Side-chain substitutions in a minibinder for a DUF2442 protein

The target is a DUF2442 domain-containing protein from Cyanobacteriota.

Target sequence: MEKCHDVQQIDFEGAVMILSVDNRRYLLPLSEVSPRLASAGDIERKAYRVSPSGYGIHWPILDEDLSIDGLLKLAEQLSQNRSNEGGFVTIE

Starting minibinder sequence: QSEKEIIYFFVARSAEVFLPDFGSDKREKKPSPEILKERQRIIKENEGLPKKYSFSLKKIFALLEKGAKEGLSFKEYKKLHRLMFEVEEKLVQ

The predicted pose of the binder on its target:
Amino acid sequence: MEKCHDVQQIDFEGAVMILSVDNRRYLLPLSEVSPRLASAGDIERKAYRVSPSGYGIHWPILDEDLSIDGLLKLAEQLSQNRSNEGGFVTIE
Amino acid sequence: QSEKEIIYFFVARSAEVFLPDFGSDKREKKPSPEILKERQRIIKENEGLPKKYSFSLKKIFALLEKGAKEGLSFKEYKKLHRLMFEVEEKLVQ
């Protein structure tokens, strides 16, 4: 089966989501990602499931659903809007 | 291609075209004409699937048809995302 994305890491540090997808790493401010995640504690944030094809992430406790494509578009938008400040996206 | 692979490809392609940027825009925006064309193509190419498969696919197609005409509300996109997630999980079991 062909996957949409290879979701490699989802972690949280402070108010930032650390997301590794398709061998690229992104740092996304939670306030831009989801108000529910931004206001949640660590237990709720860490309780997630990635869809088998890698198209999306589901948080059962928070009742939140995010698409991986949506997160990548957000990362690109933030990088373009903050190019003079170094951006929120780290590509390794 | 097996039946499982056809359904996985359908769900994956539909997610790419139908699911919005939940994290970047919480209000529904009117889809571009290009996006609407792609949505209609996906529906046409897969119109036989709901007749052959589970109740969950029928619910998914109802939302896709609405999304291809006018877009979906934020709640409707969340429901679509969850239904597609459920279908994928059942197929890998």
């Amino acid at each position: 089966m062909e996957k949409c994305h290879d979701v490699q890491q989802i972690d949280f540090e402070g108010a930032v989501m650390i997301l590794s997808v398709d061998n690229r790493r992104y740092l996304l401010p939670l306030s831009e990602v989801s108000p529910r995640l931004a206001s949640a504690g660590d237990i709720e944030r860490k309780a997630y499931r990635v869809s088998p094809s890698g198209y999306g992430i589901h948080w059962p406790i928070l009742d939140e659903d995010l698409s991986i494509d949506g997160l990548l578009k957000l990362a690109e938008q933030l990088s373009q809007n903050r190019s003079n400040e170094g951006g929120f996206v780290t590509i390794e | 291609q097996s039946e499982k692979e056809i359904i996985y490809f359908f769900v994956a392609r539909s997610a790419e075209v139908f699911l919005p940027d939940f994290g970047s825009d919480k209000r529904e925006k009117k889809p571009s004409p290009e996006i609407l064309k792609e949505r209609q193509r996906i529906i046409k190419e897969n119109e036989g699937l709901p007749k052959k498969y589970s109740f969950s696919l029928k619910k998914i197609f109802a939302l896709l048809e609405k999304g291809a005409k006018e877009g979906l509300s934020f709640k409707e996109y969340k429901k679509l995302h969850r239904l597609m997630f459920e279908v994928e999980e059942k197929l890998v079991q």

Every structure and binding outcome here comes from prediction, not measurement.

What does Lys78Arg do in the binder's fourth helix?

Prediction: Modelled affinity is about unchanged, so the starting design remains the reference, the best design so far. Arginine keeps lysine's hydrogen bond to the backbone of target Asp63 and adds salt bridges to target Asp63 and Asp65, to no evident benefit. Both side chains sit near the like charge of target Arg36.

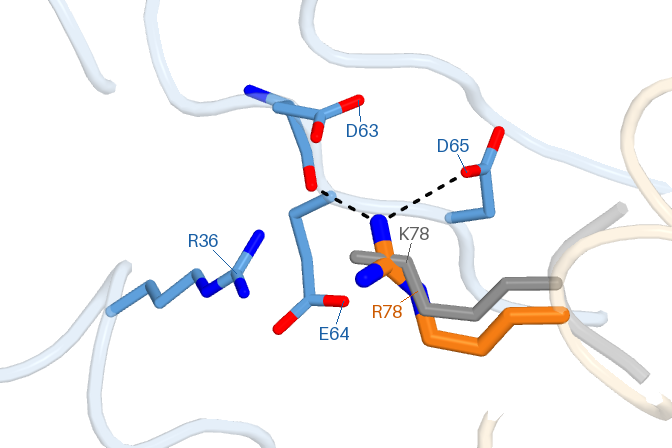
Lys78Arg, with the old side chain gray, the new one orange, and target Arg36, Asp63 and Asp65 blue. Only one of the repeated predictions is pictured each time, with dashes for its possible hydrogen bonds; the discussion ignores those that don't recur across predictions.

How does Glu5Val + Arg82Asn compare?

Prediction: The variant is predicted to bind more weakly and cannot be placed reliably on the target. Binder Glu5 only grazes target Met1, whereas Arg82 forms a salt bridge with target Asp63. That makes position 82 the likelier cause, though neither substitution is tested alone.

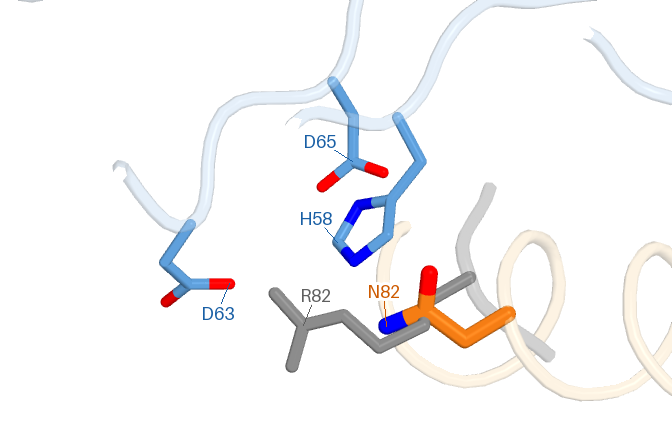
Arg82Asn beside target His58, Asp63 and Asp65.

What happens with Phe85Asp, further along the fourth helix?

Prediction: Computed affinity falls. The reference's ring lies against target Arg49, Val50, Ser51 and His58. A short, charged aspartate probably cannot cover that surface, even with an arginine nearby, and no dependable binding arrangement emerges.

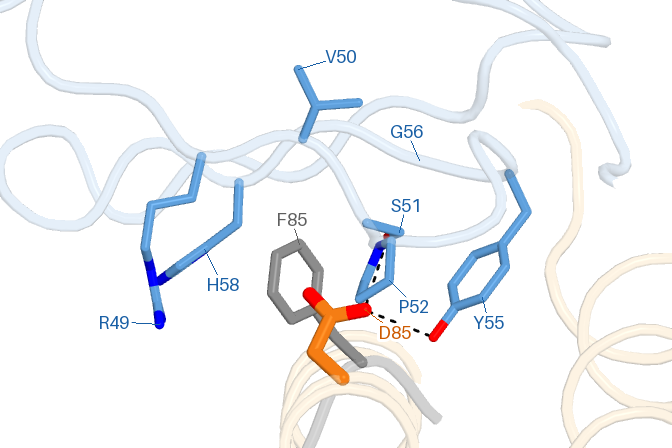
Phe85Asp among target Arg49, Val50, Ser51 and His58.

Does Phe22Ala matter, in the loop after the binder's first helix?

Prediction: Expected affinity holds about level, and the reference stays. Phenylalanine rests against target Asp65, while alanine touches target Gly70 and Leu71, and binder Lys78 gains contact with target Asp63. This ring appears dispensable.

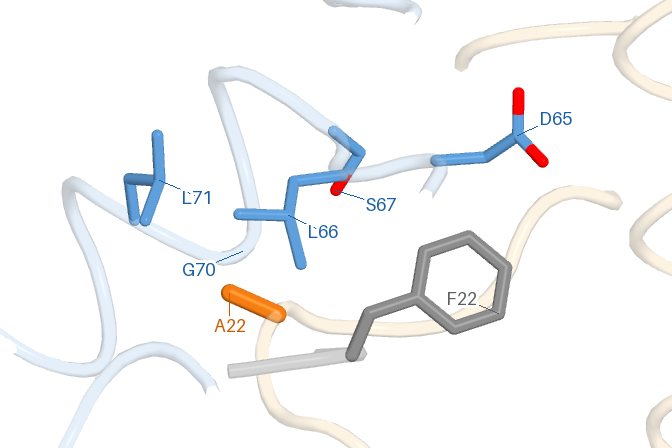
Phe22Ala near target Asp65, Gly70 and Leu71.

What about Phe22Asp + Glu89Ser?

Prediction: Predicted affinity drops, and the binder's placement becomes uncertain. Serine cannot reproduce binder Glu89's salt bridge to target Arg49, and aspartate at 22 would bring negative charge near target Asp65. Either could be responsible.

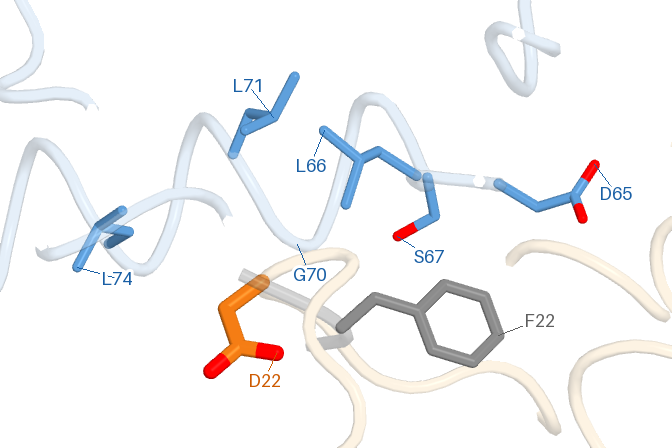
Phe22Asp, overlaid on the reference pose, with target Asp65, Leu66 and Ser67.

How does Phe85Trp fare?

Prediction: It is predicted to bind about as tightly as the reference and is not kept. Tryptophan preserves phenylalanine's contacts and also reaches target Pro52 and Ile57, while binder Glu89 loses touch with that proline. A larger aromatic seems to fit without adding an advantage.

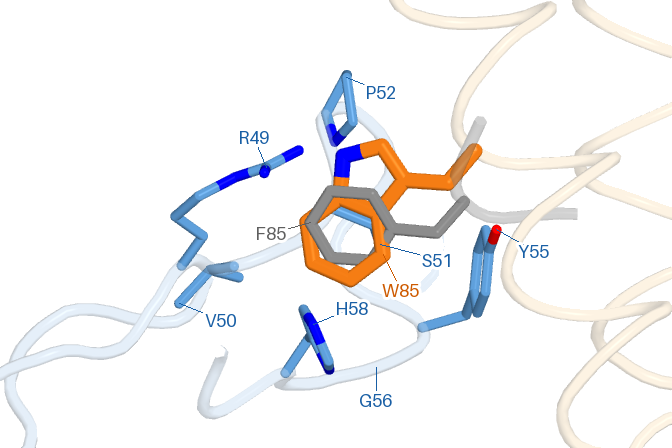
Phe85Trp with target Arg49, Ser51, Pro52 and His58.

What follows from His81Phe, one helical turn away?

Prediction: Predicted affinity rises sharply, and this variant becomes the reference. Histidine contacts target Tyr55, Gly56 and Asp65, hydrogen bonding to the last. Phenylalanine gives up that bond but keeps the packing and extends it to target Ile57 and Leu66, while its backbone hydrogen bonds to target Tyr55. The site apparently rewards a nonpolar ring more than a polar link.

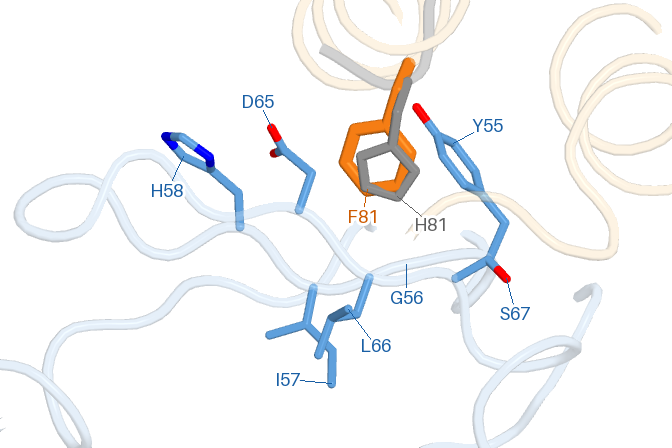
His81Phe among target Tyr55, Ile57, Asp65 and Leu66.

What does Lys78Asn + Met84Tyr do?

Prediction: The variant is predicted to bind far more weakly, with no trustworthy pose. In the reference, binder Lys78 pairs with target Asp63 and Asp65, and binder Met84 leans on target Tyr55. Lost charge or a crowding tyrosine could each explain the result.

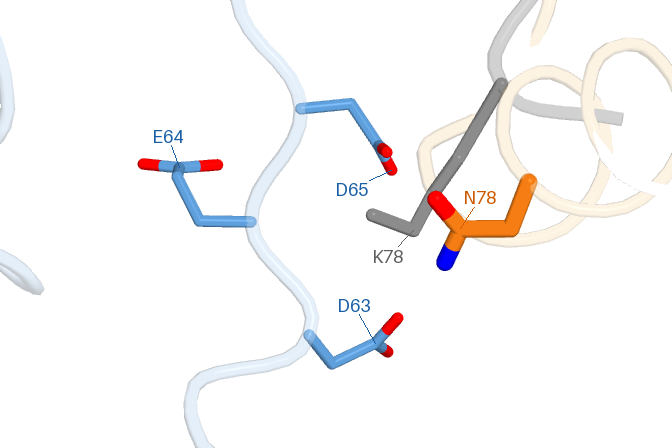
Lys78Asn, overlaid on the reference pose, by target Asp63, Glu64 and Asp65.

Where does Phe85Val leave the design?

Prediction: Modelled affinity falls steeply, and the complex is poorly defined. Valine is nonpolar but probably too short to span target Arg49, Val50, Ser51 and His58 as the ring does. Hydrophobicity alone seems insufficient here.

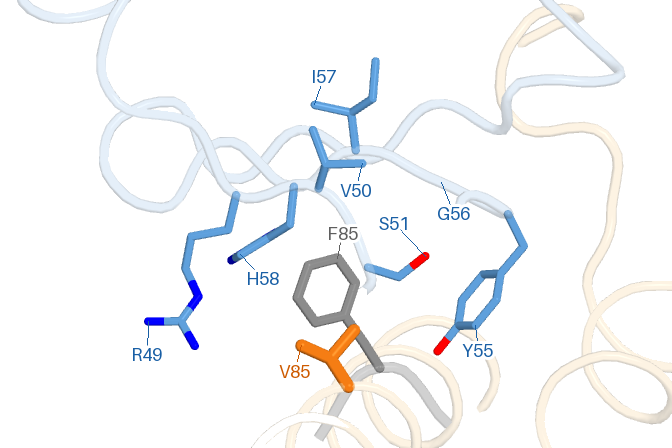
Phe85Val facing target Arg49, Val50, Ser51 and His58.

What is the effect of Gly23Asn in the binder's loop?

Prediction: This variant is predicted to bind more tightly and takes over as the reference. Glycine only brushes target Asp65 and Leu66, whereas asparagine settles against target Leu66 and Gly70 and hydrogen bonds to the backbone of target Ser67. These gains seem to outweigh the backbone hydrogen bonds that binder Pro20 and Phe22 lose with that serine.

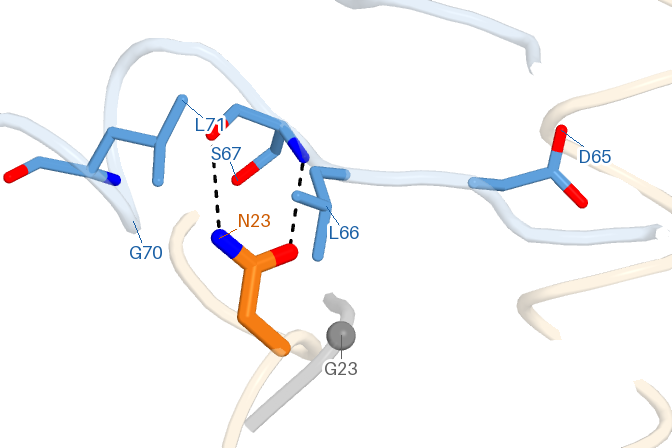
Gly23Asn beside target Leu66, Ser67 and Gly70.

And Glu16His, in the first helix?

Prediction: Computed affinity is essentially the same, so glutamate stays. Contact with target Cys4 gives way to a hydrogen bond with target Asp69, and binder Phe85 gains packing against target Tyr55. The trade looks roughly even.

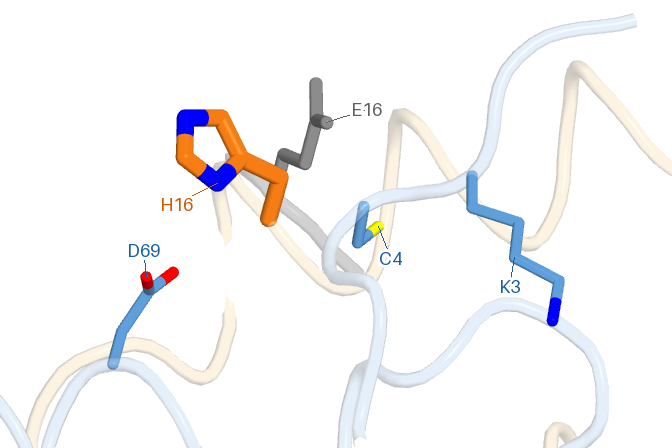
Glu16His near target Lys3, Cys4 and Asp69.

How does Phe81His + Arg82Thr turn out?

Prediction: Much weaker binding is predicted. Histidine regains its hydrogen bond to target Asp65 but loses target Ile57 and Leu66. Threonine makes no lasting contact where arginine meets target His58 and Asp65. The earlier single substitution at 81 implicates the histidine, though threonine may contribute.

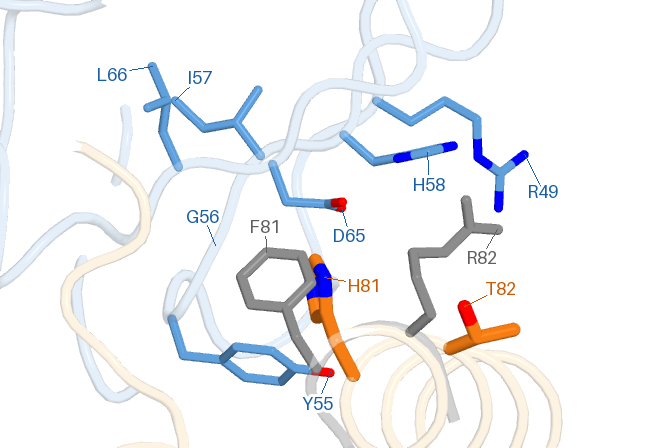
Phe81His + Arg82Thr with target Ile57, His58, Asp65 and Leu66.

What comes of Asp21Trp + Met84Tyr + Phe85Thr?

Prediction: Expected affinity falls a long way, and the binder has no clear placement. In the reference, these positions touch target Lys73, Tyr55 and the patch around Ser51, respectively. Threonine is shaped like valine, making position 85 a plausible cause, but the effects cannot be separated.

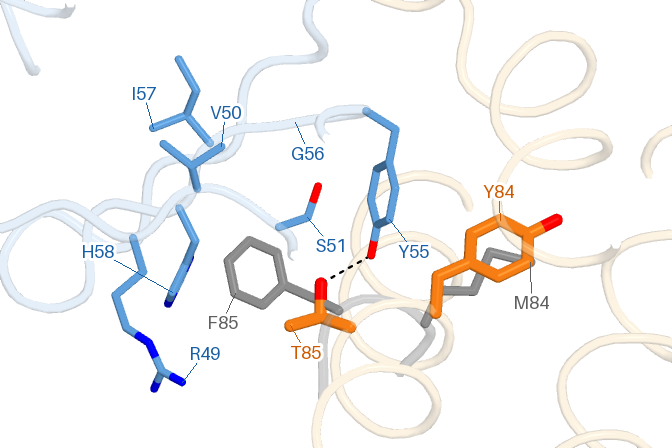
Met84Tyr + Phe85Thr near target Arg49, Ser51, Tyr55 and His58.

What does Phe9Asn + Glu16Arg do in the first helix?

Prediction: Predicted affinity rises, and both substitutions enter the reference. Binder Asn9 keeps contact with target Glu2, as binder Arg16 does with target Cys4, and each adds a hydrogen bond to its partner's backbone. Binder Ala12 also meets target Glu2. These polar side chains may secure the target's N-terminal stretch, though neither can be credited alone.

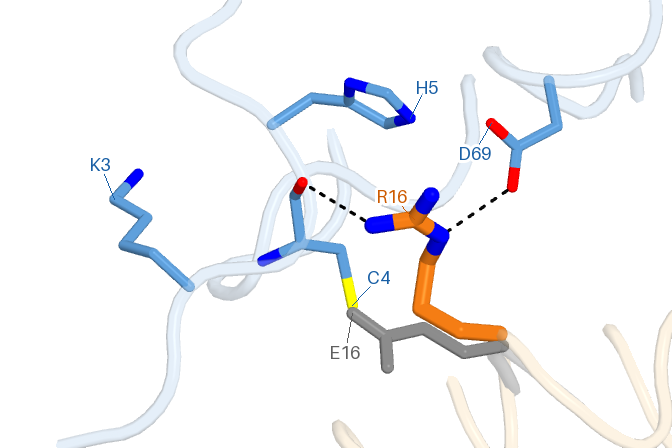
Glu16Arg alongside target Cys4, His5 and Asp69.

How about Ser24Gly + Ile35Val + Arg82Leu?

Prediction: Tighter binding is predicted, and all three carry forward. Binder positions 24 and 35 have no persistent target contact before or after. Leucine keeps arginine's packing against target His58 and Asp65 but loses its salt bridges to target Asp63 and Asp65, while binder Lys78 picks up the one to Asp63. Packing may be enough at 82, but the contacts do not clearly explain the gain.

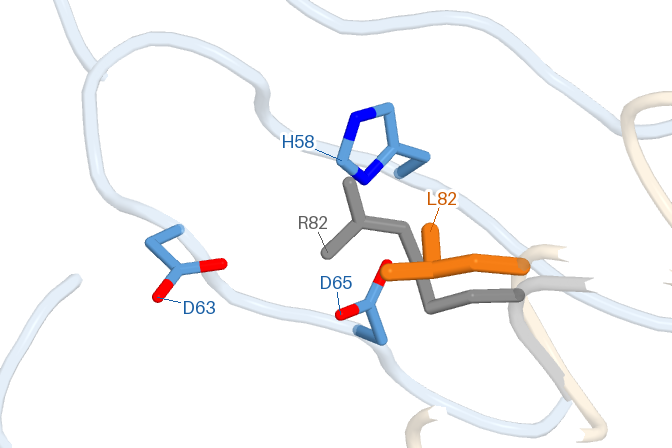
Arg82Leu next to target His58, Asp63 and Asp65.

What does Phe85Val do in this reference?

Prediction: Modelled affinity again drops sharply. Valine touches only target Ser51, giving up target Arg49, Val50 and His58 and the hydrogen bond to target Tyr55. Binder Arg16, Leu19 and Pro20 also lose hydrogen bonds, suggesting that the ring helps seat the whole interface.

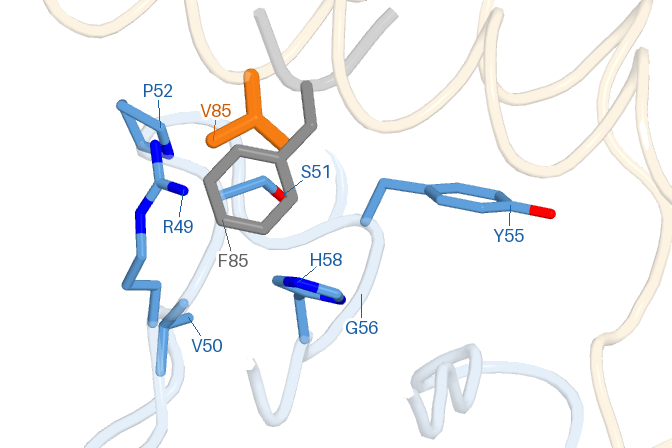
Phe85Val with target Arg49, Ser51, Tyr55 and His58.

What happens with Glu88Thr, late in the fourth helix?

Prediction: The variant is predicted to bind much more weakly, and its pose is unresolved. Glutamate lies along target Pro52, Ser53 and Tyr55, hydrogen bonding to both the backbone and side chain of that serine. Threonine probably lacks the reach, and has no carboxylate to accept those bonds.

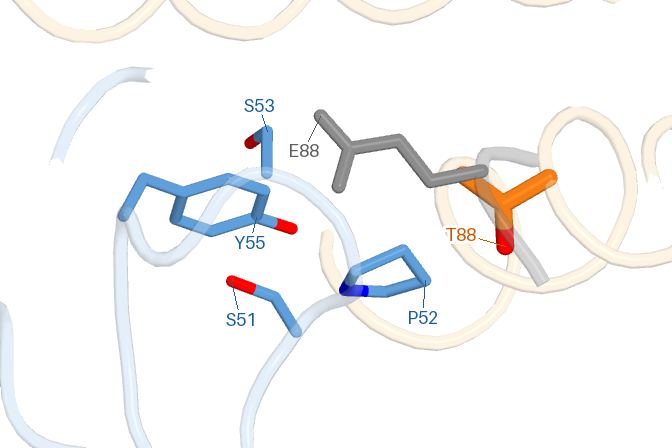
Glu88Thr, overlaid on the reference pose, by target Pro52, Ser53 and Tyr55.

How does Tyr8Thr + Ala12Lys + Asp21Glu compare?

Prediction: Computed affinity falls heavily. Binder Lys12 gains a salt bridge with target Glu2, and binder Glu21 retains the one with target Lys73. Threonine, however, keeps only target Met1, losing tyrosine's hold on target Pro52 and Ser53, and binder Asn9 and Arg16 lose their hydrogen bonds to the target backbone. The missing ring or the bulkier lysine may unsettle the first helix.

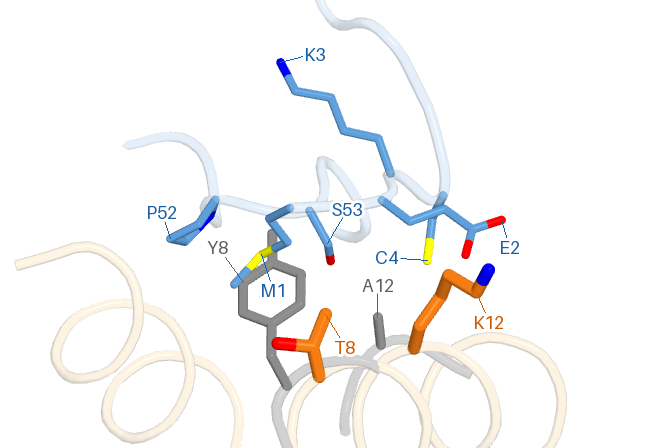
Tyr8Thr + Ala12Lys near target Met1, Glu2, Pro52 and Ser53.

What is the result of Arg16Phe + Glu88Pro?

Prediction: Far weaker binding is predicted, with no reliable arrangement of the pair. Phenylalanine cannot supply arginine's hydrogen bond to target Cys4 or its salt bridge to target Asp69. Proline removes glutamate's bonds to target Ser53 and may distort the helix. Their separate shares are unknown.

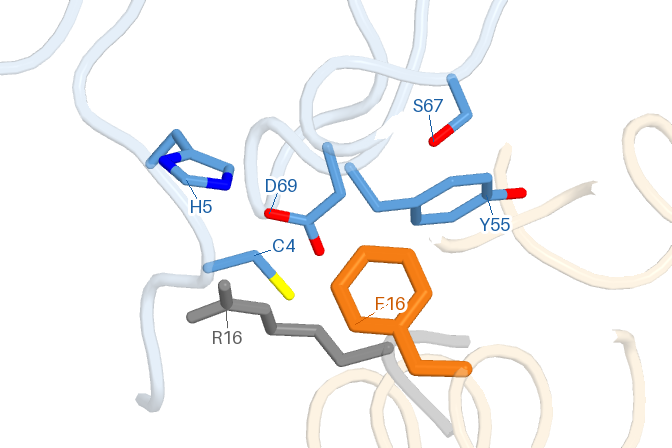
Arg16Phe, overlaid on the reference pose, with target Cys4, His5 and Asp69.

The best design overall carries Phe9Asn + Glu16Arg + Gly23Asn + Ser24Gly + Ile35Val + His81Phe + Arg82Leu. It is predicted to bind far more tightly than the start, with a confidently modelled interface.

Final sequence: QSEKEIIYNFVARSARVFLPDFNGDKREKKPSPEVLKERQRIIKENEGLPKKYSFSLKKIFALLEKGAKEGLSFKEYKKLFLLMFEVEEKLVQ

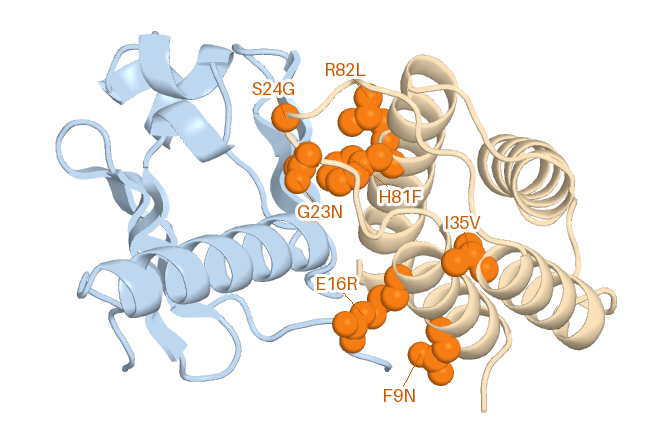
The final complex, with the target pale blue, the binder pale orange and side chains that differ from the start as orange spheres.

Against this target, the predictions favor an aromatic core on the binder's fourth helix: phenylalanine at 81 against target Tyr55, Ile57 and Leu66, and phenylalanine or tryptophan at 85 across target Arg49 to Ser51 and His58. Beside that core they favor glutamate at 88, hydrogen bonded to target Ser53. Lysine or arginine at 78 suits target Asp63 and Asp65, and leucine is accommodated at 82.

In the binder's loop, the predictions prefer asparagine to glycine at 23 and need no ring at 22. Less certainly, since the evidence comes from combined substitutions, they favor binder Tyr8, Asn9 and Arg16, each hydrogen bonding to the target backbone. They argue against small side chains at 85, histidine at 81 and threonine at 88, and against assuming that an extra salt bridge will raise predicted affinity.